# Fitting a nanobody to an acidic helix and its neighboring strand

How can a binder cover exposed hydrophobic side chains when carboxylates, which are costly to strip of water, lie right beside them? This site on the UPF0033 domain-containing protein from Actinomyces poses that problem. A helix displays phenylalanine and isoleucine among acidic residues, next to a strand and a polar loop.

Target sequence: MRTVLETTGQVCPFPVIEAEEAMEDLDIGDELVIGFDCTQGTQSLPAWAADNGYTVTEFERTGDAAWTITVRK

Starting nanobody sequence: QVQLVETGGGLVQPGGSLRLSCTASGFLLRDYLTNWVRQAPGKGLEWLSSILRKSGKLLYADSVKGRFTISRDNAKNTLYLQMNSLQPDDTAVYFCAKFDYRPGSPSHSYWGQGTQVTVSS

Modelled complex:
Amino acid sequence: MRTVLETTGQVCPFPVIEAEEAMEDLDIGDELVIGFDCTQGTQSLPAWAADNGYTVTEFERTGDAAWTITVRK
Amino acid sequence: QVQLVETGGGLVQPGGSLRLSCTASGFLLRDYLTNWVRQAPGKGLEWLSSILRKSGKLLYADSVKGRFTISRDNAKNTLYLQMNSLQPDDTAVYFCAKFDYRPGSPSHSYWGQGTQVTVSS
Repeated sequence: MRTVLETTGQVCPFPVIEAEEAMEDLDIGDELVIGFDCTQGTQSLPAWAADNGYTVTEFERTGDAAWTITVRK
Repeated sequence: QVQLVETGGGLVQPGGSLRLSCTASGFLLRDYLTNWVRQAPGKGLEWLSSILRKSGKLLYADSVKGRFTISRDNAKNTLYLQMNSLQPDDTAVYFCAKFDYRPGSPSHSYWGQGTQVTVSS
């Protein structure tokens, strides 16, 4: 199952905090698609995923300073 | 209507302690991601601490870990920030904020007016 979390407009580190909250509603094997535009998120979101044992399955730049990262629980 | 009101700021000496309160109306704090954020003079917003909605897990910024404690009193619908070992660089306006998480929808944040904390001898 894929769930979308749009955090564009939120300052760092709120995309990570909101992702951690969203994961509490997901089951093992579900995916979270995170949209963000805070540049530090390009490092903090993959690090957060690794720290929790989640898998990054997609990571794309969607604009000049905007990205989407998909993380499997 | 959603409202957050911070109180408890003031002047404190270095090494001192202060407890901030954030009283919510129009919603129950236990149902949302709730946060403390500060803004020092001439600086941007700095996230300090959060309580996750479902688990109640507590998160802290490295800069305040061990000194600040977030808590919530659901009966009073109030979020607290206990601040110990305060130093001059903790001088800032402190805000509480709630985030409205809904899968498939953009998240929204709601902020209080802030309370001033000044750490000075």

All structures and effects here are model predictions, untested by experiment. Numbering runs sequentially along each chain rather than by an antibody scheme. Target residues are always labelled as such; all others belong to the nanobody, whose binding loops are CDR1, CDR2 and CDR3. Each variant is built on and compared with the current lead, initially the starting sequence.

## The helix face and the adjacent loop

What happens when Leu33, in CDR1, is changed to Ile?

Result: Predicted binding is weaker, so Leu stays. Leu lies against target Ile17 and Glu18, whereas Ile meets target Glu18 and Glu21. Leu52 and Lys54 also lose their packing with target Glu24, although Trp111 reaches target Phe14. Branching nearer the backbone may cost a useful hydrophobic contact.

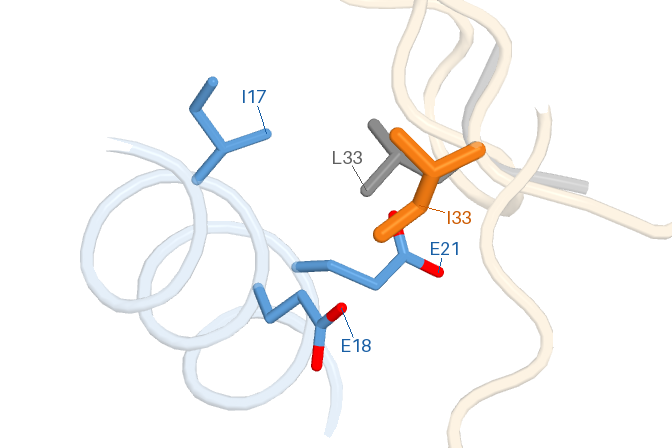
Leu33 to Ile, with the old side chain gray, the new one orange, and target Ile17, Glu18 and Glu21 blue. The close-ups each come from a single predicted structure, whose polar contacts are dashed; the description keeps to bonds found in a majority of the models.

How does Pro106 to Gln, in CDR3, fare?

Result: The substitution is predicted to be neutral and is not kept. Pro only grazes target Glu6, while Gln hydrogen-bonds to the backbone and side chain of target Thr8. Leu59 loses contact with target Ile17. The new bonds may merely repay that loss and the cost of displacing water.

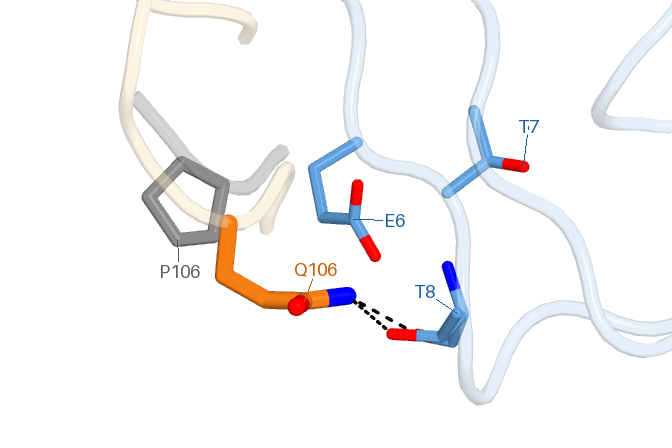
Pro106 to Gln beside target Glu6, Thr7 and Thr8.

## Along the acidic side of the helix

What follows from combining Leu52 to Lys and Lys57 to His in CDR2 with Tyr101 to Val in CDR3?

Result: The variant is predicted to impair binding greatly. In the current lead, Leu52 rests on target Glu20, Glu21 and Glu24, Lys57 forms a salt bridge with target Glu20, and Tyr101 covers target Leu5 and Ala22. The variant cannot be placed reliably, so its contacts are unknown, and no single substitution can be blamed.

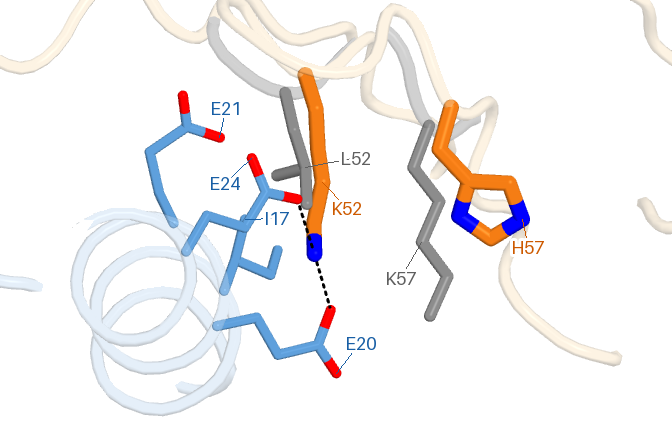
Leu52 to Lys and Lys57 to His near target Ile17, Glu20, Glu21 and Glu24.

What if CDR2 takes Leu52 to Ile, Lys54 to Tyr and Ser55 to Arg?

Result: Predicted binding is much weaker, with no dependable model of the complex. Tyr cannot reproduce the salt bridge from Lys54 to target Asp25, and Arg may be too large where Ser55 hydrogen-bonds to target Glu24. Ile also reshapes the side chain lying across the target's glutamates.

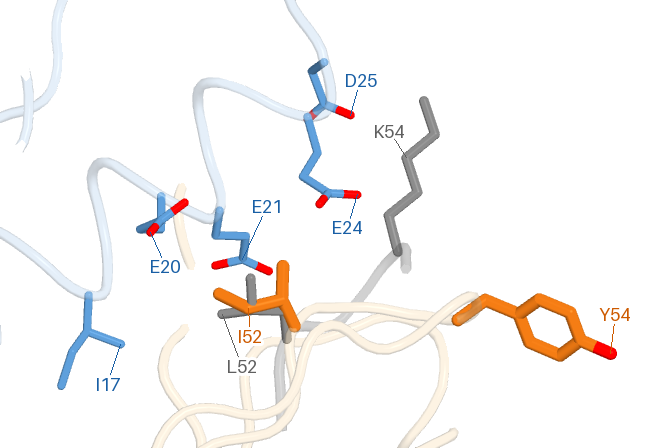
Leu52 to Ile and Lys54 to Tyr with target Glu20, Glu21, Glu24 and Asp25.

How do Leu33 to Lys and Asn35 to Phe in CDR1 combine with Gly104 to Leu in CDR3?

Result: Together they are computed to be strongly unfavorable, and the binding geometry is uncertain. The substitutions put charge where Leu33 meets target Ile17, bulk where Asn35 meets target Phe14, and a side chain where Gly104 pairs backbone to backbone with target Val4. Any of these could disturb the fit.

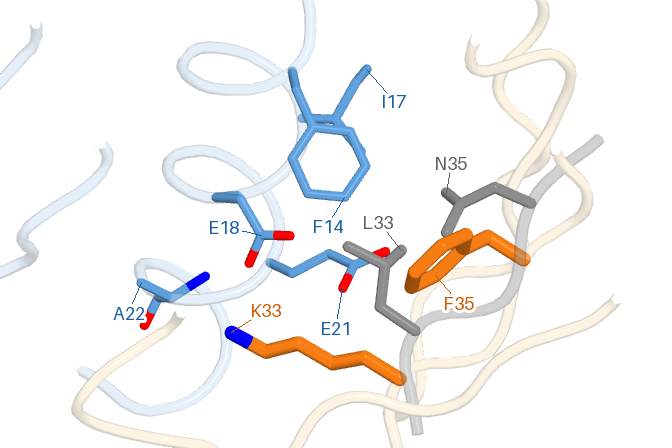
Leu33 to Lys and Asn35 to Phe near target Phe14, Ile17 and Glu18.

What about Leu33 to Ile, Ser55 to Arg and Pro103 to Asp, one in each loop?

Result: This set is predicted to be highly deleterious and yields no trustworthy arrangement. Ile33 is already unfavorable alone. Arg55 may additionally disrupt hydrogen bonding to target Glu24, while Asp103 replaces a ring resting on target Thr3 with a negative charge near an acidic protein.

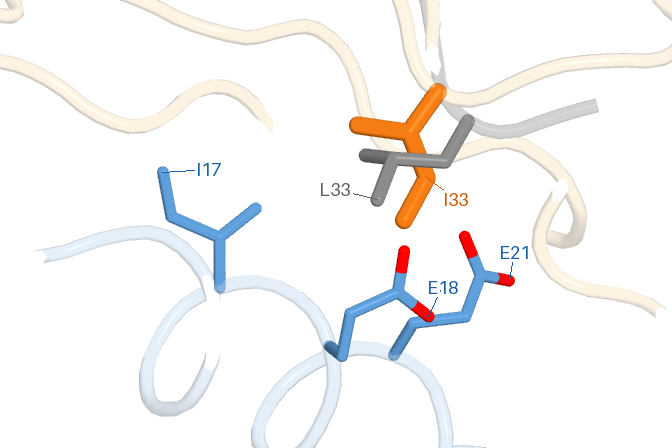
Leu33 to Ile from this combination, with target Ile17, Glu18 and Glu21.

Does Arg53 to Lys, in CDR2, make a difference?

Result: Predicted binding is about the same, and the current lead keeps Arg. Lys retains the backbone hydrogen bond to target Glu21 and packs against it, but the salt bridges to target Glu21 and Asp25 disappear. Those pairings may be worth little because water competes for the charges.

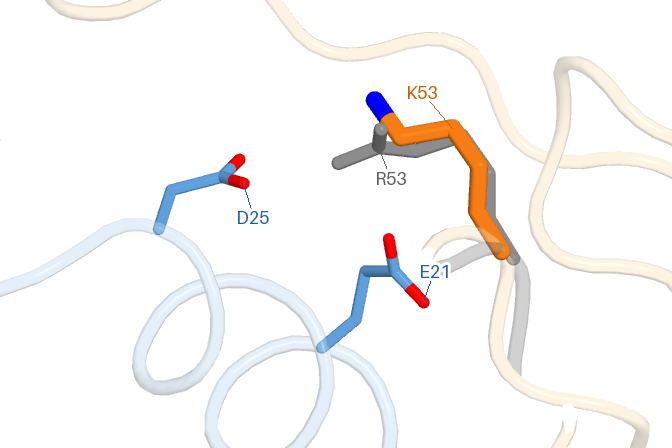
Arg53 to Lys beside target Glu21 and Asp25.

How does CDR2 respond to Ser50 to Arg, Leu52 to Val and Ser55 to Glu?

Result: The combination is predicted to impair binding severely, leaving its contacts unresolved. Ser50 just brushes target Ile17, where Arg may lack room. Val shortens the reach of position 52, and Glu55 could repel target Glu24, the former hydrogen-bond partner of Ser55.

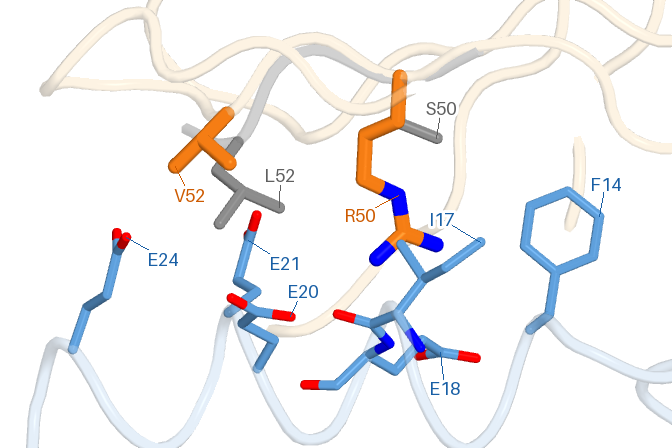
Leu52 to Val and Ser50 to Arg, superimposed on the earlier design's pose, near target Ile17, Glu20, Glu21 and Glu24.

## Around the target's Phe14 and Glu18

What does Tyr101 to Val, in CDR3, do alone?

Result: It is predicted to improve binding, and this variant becomes the current lead. Packing moves from target Leu5 and Ala22 to target Glu18 and Glu21. Asn35 loses contact with target Phe14, and Ser107 loses its backbone bond to target Glu6, yet a compact nonpolar group may sit more comfortably against the helix. The earlier combination containing Val101 therefore probably suffers from its CDR2 substitutions.

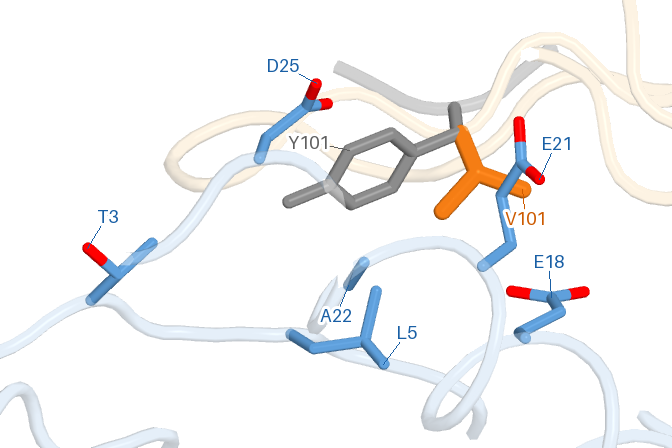
Tyr101 to Val among target Leu5, Glu18, Glu21 and Ala22.

With Val101 in place, what is the effect of Phe99 to Gly in CDR3?

Result: The change is computed to be unfavorable. Phe packs against target Phe14 and Glu18, while Gly makes no lasting contact. Removing the ring probably leaves hydrophobic surface uncovered and may loosen the loop.

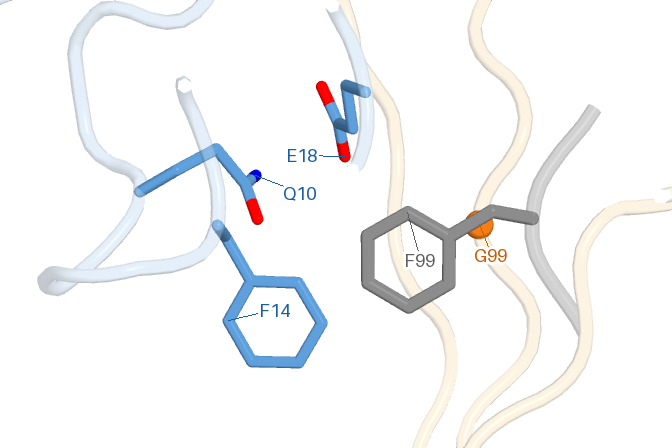
Phe99 to Gly near target Gln10, Phe14 and Glu18.

What comes of Ser109 to Gln, farther along CDR3?

Result: Predicted binding is stronger, and Gln109 joins the current lead. Ser has no stable partner, whereas the longer Gln lightly contacts target Gln10 and Glu18, and Pro106 settles against target Glu6. Extra polar reach may help, though such faint contacts explain the gain only partly.

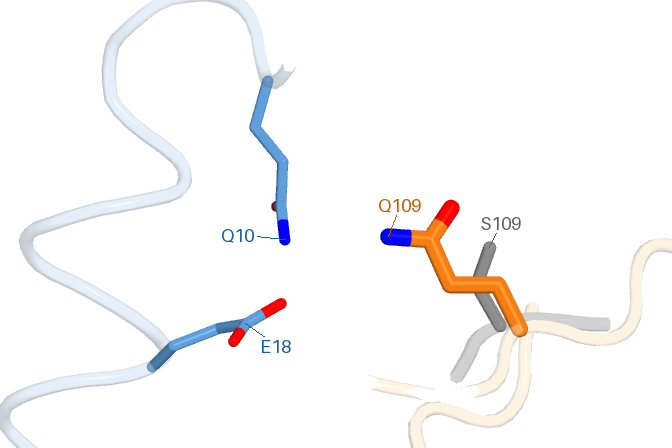
Ser109 to Gln beside target Gln10 and Glu18.

## Both flanks of the helix

What happens with Lys57 to Asn and Leu59 to Asn in CDR2, plus Ser107 to Tyr in CDR3?

Result: The variant is predicted to be strongly deleterious. Asn57 loses the salt bridge to target Glu20. Asn59 hydrogen-bonds to that glutamate but gives up packing on it and on target Ile17. Tyr107 loses the serine's hydrogen bonds to target Gln10 and Glu18, and Gly104 releases target Val4. Gains elsewhere, including a salt bridge from Lys54 to target Asp25, apparently cannot compensate.

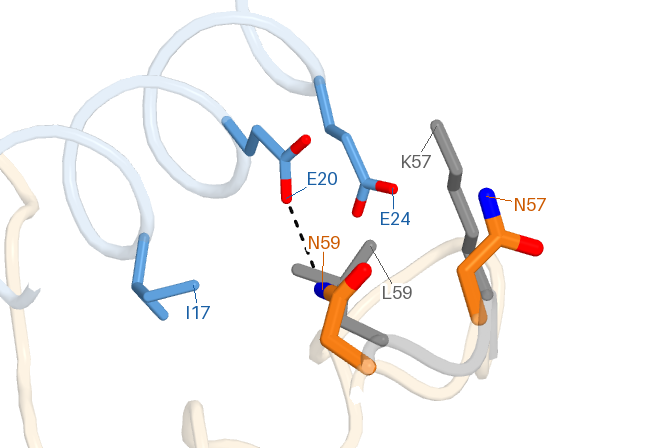
Leu59 to Asn and Lys57 to Asn with target Ile17, Glu20 and Glu24.

How does the single substitution Lys57 to Tyr compare with the current lead?

Result: It is predicted to impair binding. The salt bridge to target Glu20 goes, Tyr finds no steady replacement contact, and Pro106 slips from target Glu6. Charge pairing seems to matter more here than at position 53.

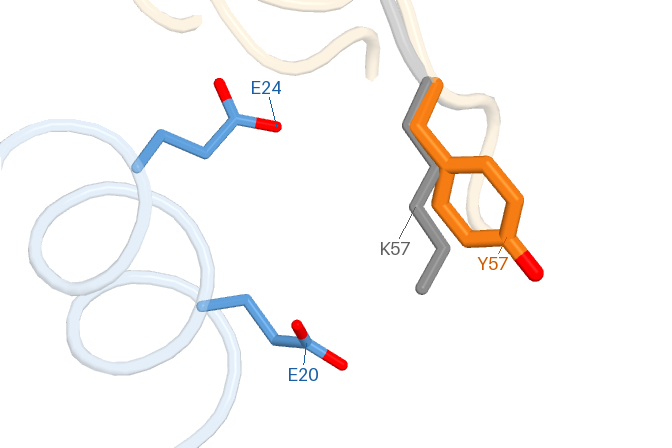
Lys57 to Tyr near target Glu20 and Glu24.

What is the outcome of Phe99 to Asn?

Result: Predicted binding is weaker. Asn still touches target Phe14 and adds hydrogen bonds to target Gln10 and Glu18, while contacts elsewhere both form and break. Taken with the Gly variant, this suggests that a broad nonpolar ring is worth more here than added polar bonds.

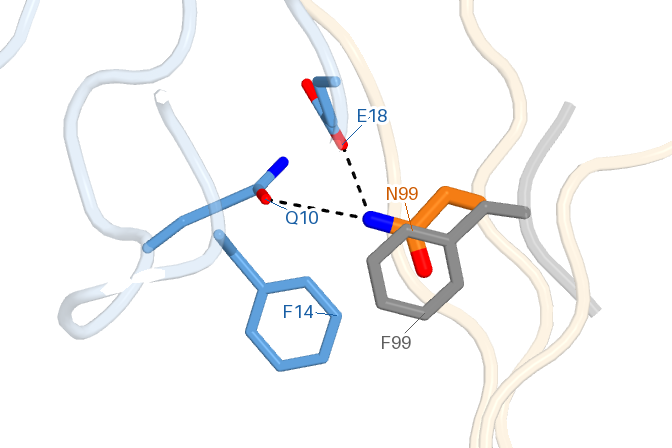
Phe99 to Asn with target Gln10, Phe14 and Glu18.

And Val101 to Asn, nearby in CDR3?

Result: This is computed to be highly unfavorable. Val rests on target Glu18 and Glu21; Asn leaves the latter, packs on target Leu5 and Glu18, and hydrogen-bonds to target Glu18. The contacts alone do not explain so large a drop. Burying an amide may cost more than its hydrogen bond returns.

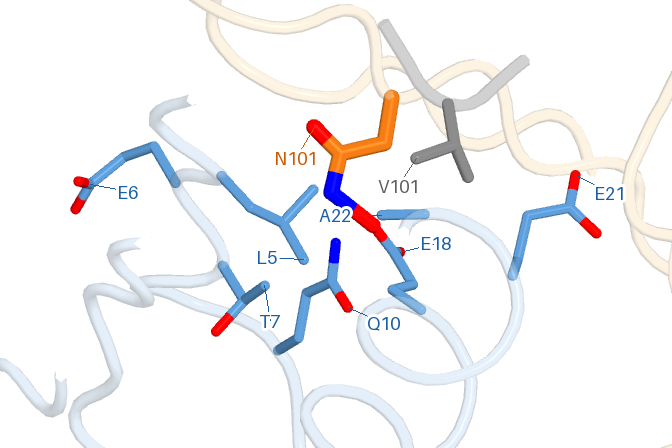
Val101 to Asn among target Leu5, Glu18, Glu21 and Ala22.

What if Arg53 to Tyr in CDR2 accompanies Phe99 to Ser and Ser105 to Lys in CDR3?

Result: Predicted binding is far weaker. Tyr53 keeps the backbone bond to target Glu21 but forms no salt bridges, Ser99 scarcely reaches target Phe14 and Glu18, and position 105 still only skims target Glu6. Val101 also loses target Glu21. Removal of the Phe99 ring plausibly contributes, but its share is not isolated.

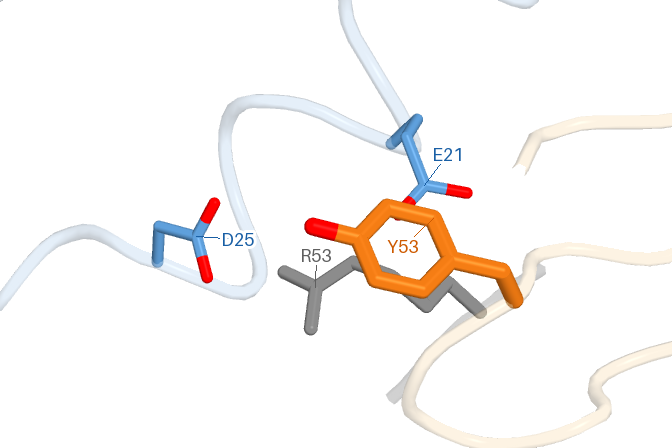
Arg53 to Tyr beside target Glu21 and Asp25.

## From the helix face to the strand edge

What does Ser50 to Lys do in CDR2?

Result: This substitution alone is predicted to impair binding greatly, and no reliable complex emerges. Ser makes only glancing contact with target Ile17. A long, charged side chain probably fits poorly beside that hydrophobic residue, which would also agree with the Arg50 combination.

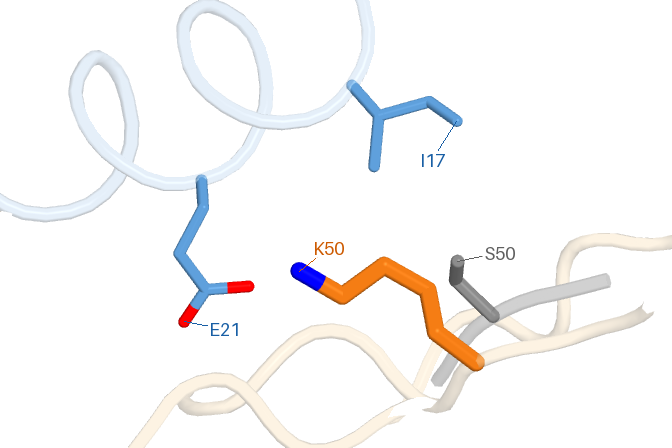
Ser50 to Lys near target Ile17 and Glu21.

How does Arg53 to Lys fare alongside Ser105 to Glu and Pro106 to His in CDR3?

Result: The set is predicted to be beneficial, and all three enter the current lead. His106 keeps the packing on target Glu6 and hydrogen-bonds to the backbone and side chain of target Thr8. Glu105 remains at the fringe of target Glu6. Lys53 retains its backbone bond to target Glu21 without the salt bridges, and Lys54 loses a backbone bond to target Glu24. His106 is a plausible contributor, but it is not tested alone, and similar bonds from Gln106 bring no predicted gain.

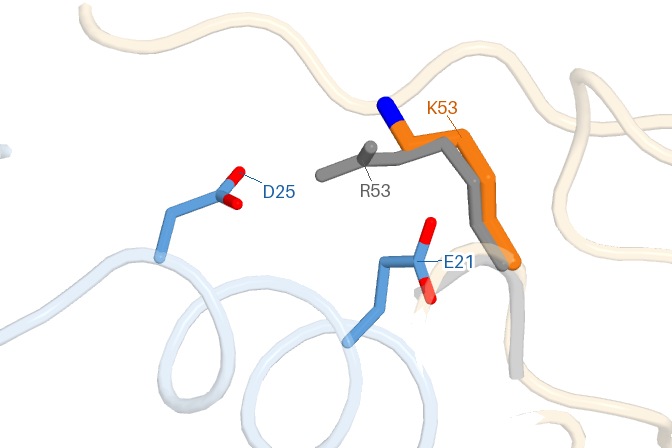
Arg53 to Lys from this combination, with target Glu21 and Asp25.

What is the effect of Leu33 to Phe in CDR1?

Result: It is computed to be unfavorable, so Leu remains. Phe keeps the contacts with target Ile17 and Glu21 and adds target Glu18, so lost contacts are not the explanation. As with Ile, its shape may suit the helix less well than leucine's.

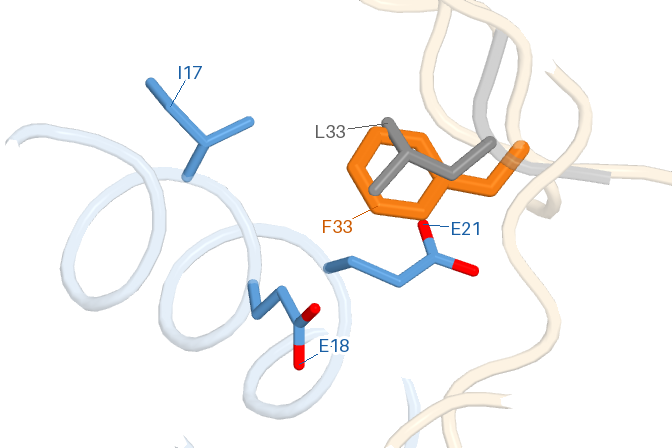
Leu33 to Phe against target Ile17, Glu18 and Glu21.

## The whole interface

The best design overall carries Arg53 to Lys, Tyr101 to Val, Ser105 to Glu, Pro106 to His and Ser109 to Gln. Its predicted binding is much stronger than that of the starting nanobody, and its interface is modelled with confidence.

Final sequence: QVQLVETGGGLVQPGGSLRLSCTASGFLLRDYLTNWVRQAPGKGLEWLSSILKKSGKLLYADSVKGRFTISRDNAKNTLYLQMNSLQPDDTAVYFCAKFDVRPGEHSHQYWGQGTQVTVSS

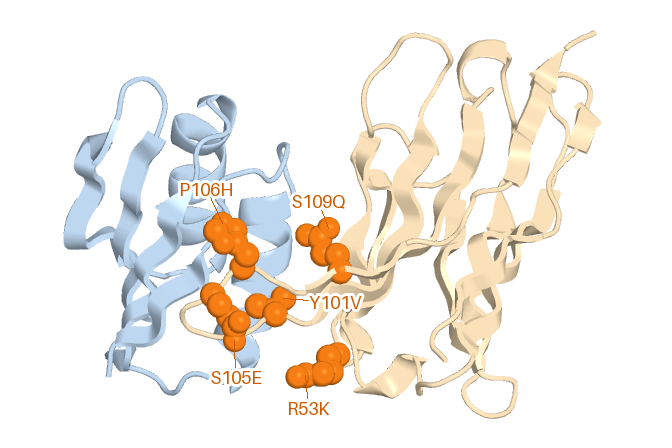
The final complex, with the target pale blue, the nanobody pale orange and the side chains that differ from the start as orange spheres.

The predictions favor nonpolar cover over the target helix. Framework Val37 and Trp47 join Phe99 around target Phe14, while Trp47, Leu33 and Leu59 cover target Ile17. Shape appears to count: Leu is preferred to Ile or Phe at 33, Phe to Gly or Asn at 99, and Val to Tyr or Asn at 101.

Around that core, they favor well-placed polar partners, notably a positive Lys57 for target Glu20 and Gln109 reaching target Gln10. Position 53 accepts Arg or Lys. The best design also has Leu52 across the target's glutamates, Ser55 bonding to target Glu24, Gly104 pairing with target Val4, His106 bonding to target Thr8, and Ser107 bonding to target Gln10 and Glu18, though their individual contributions are not isolated.

The predictions argue against long, charged side chains at 50, against removing the ring at 99, and against trading nonpolar packing for hydrogen bonds at 99 or 101. Even on this acidic target, positive charge seems useful only where it has room and a partner.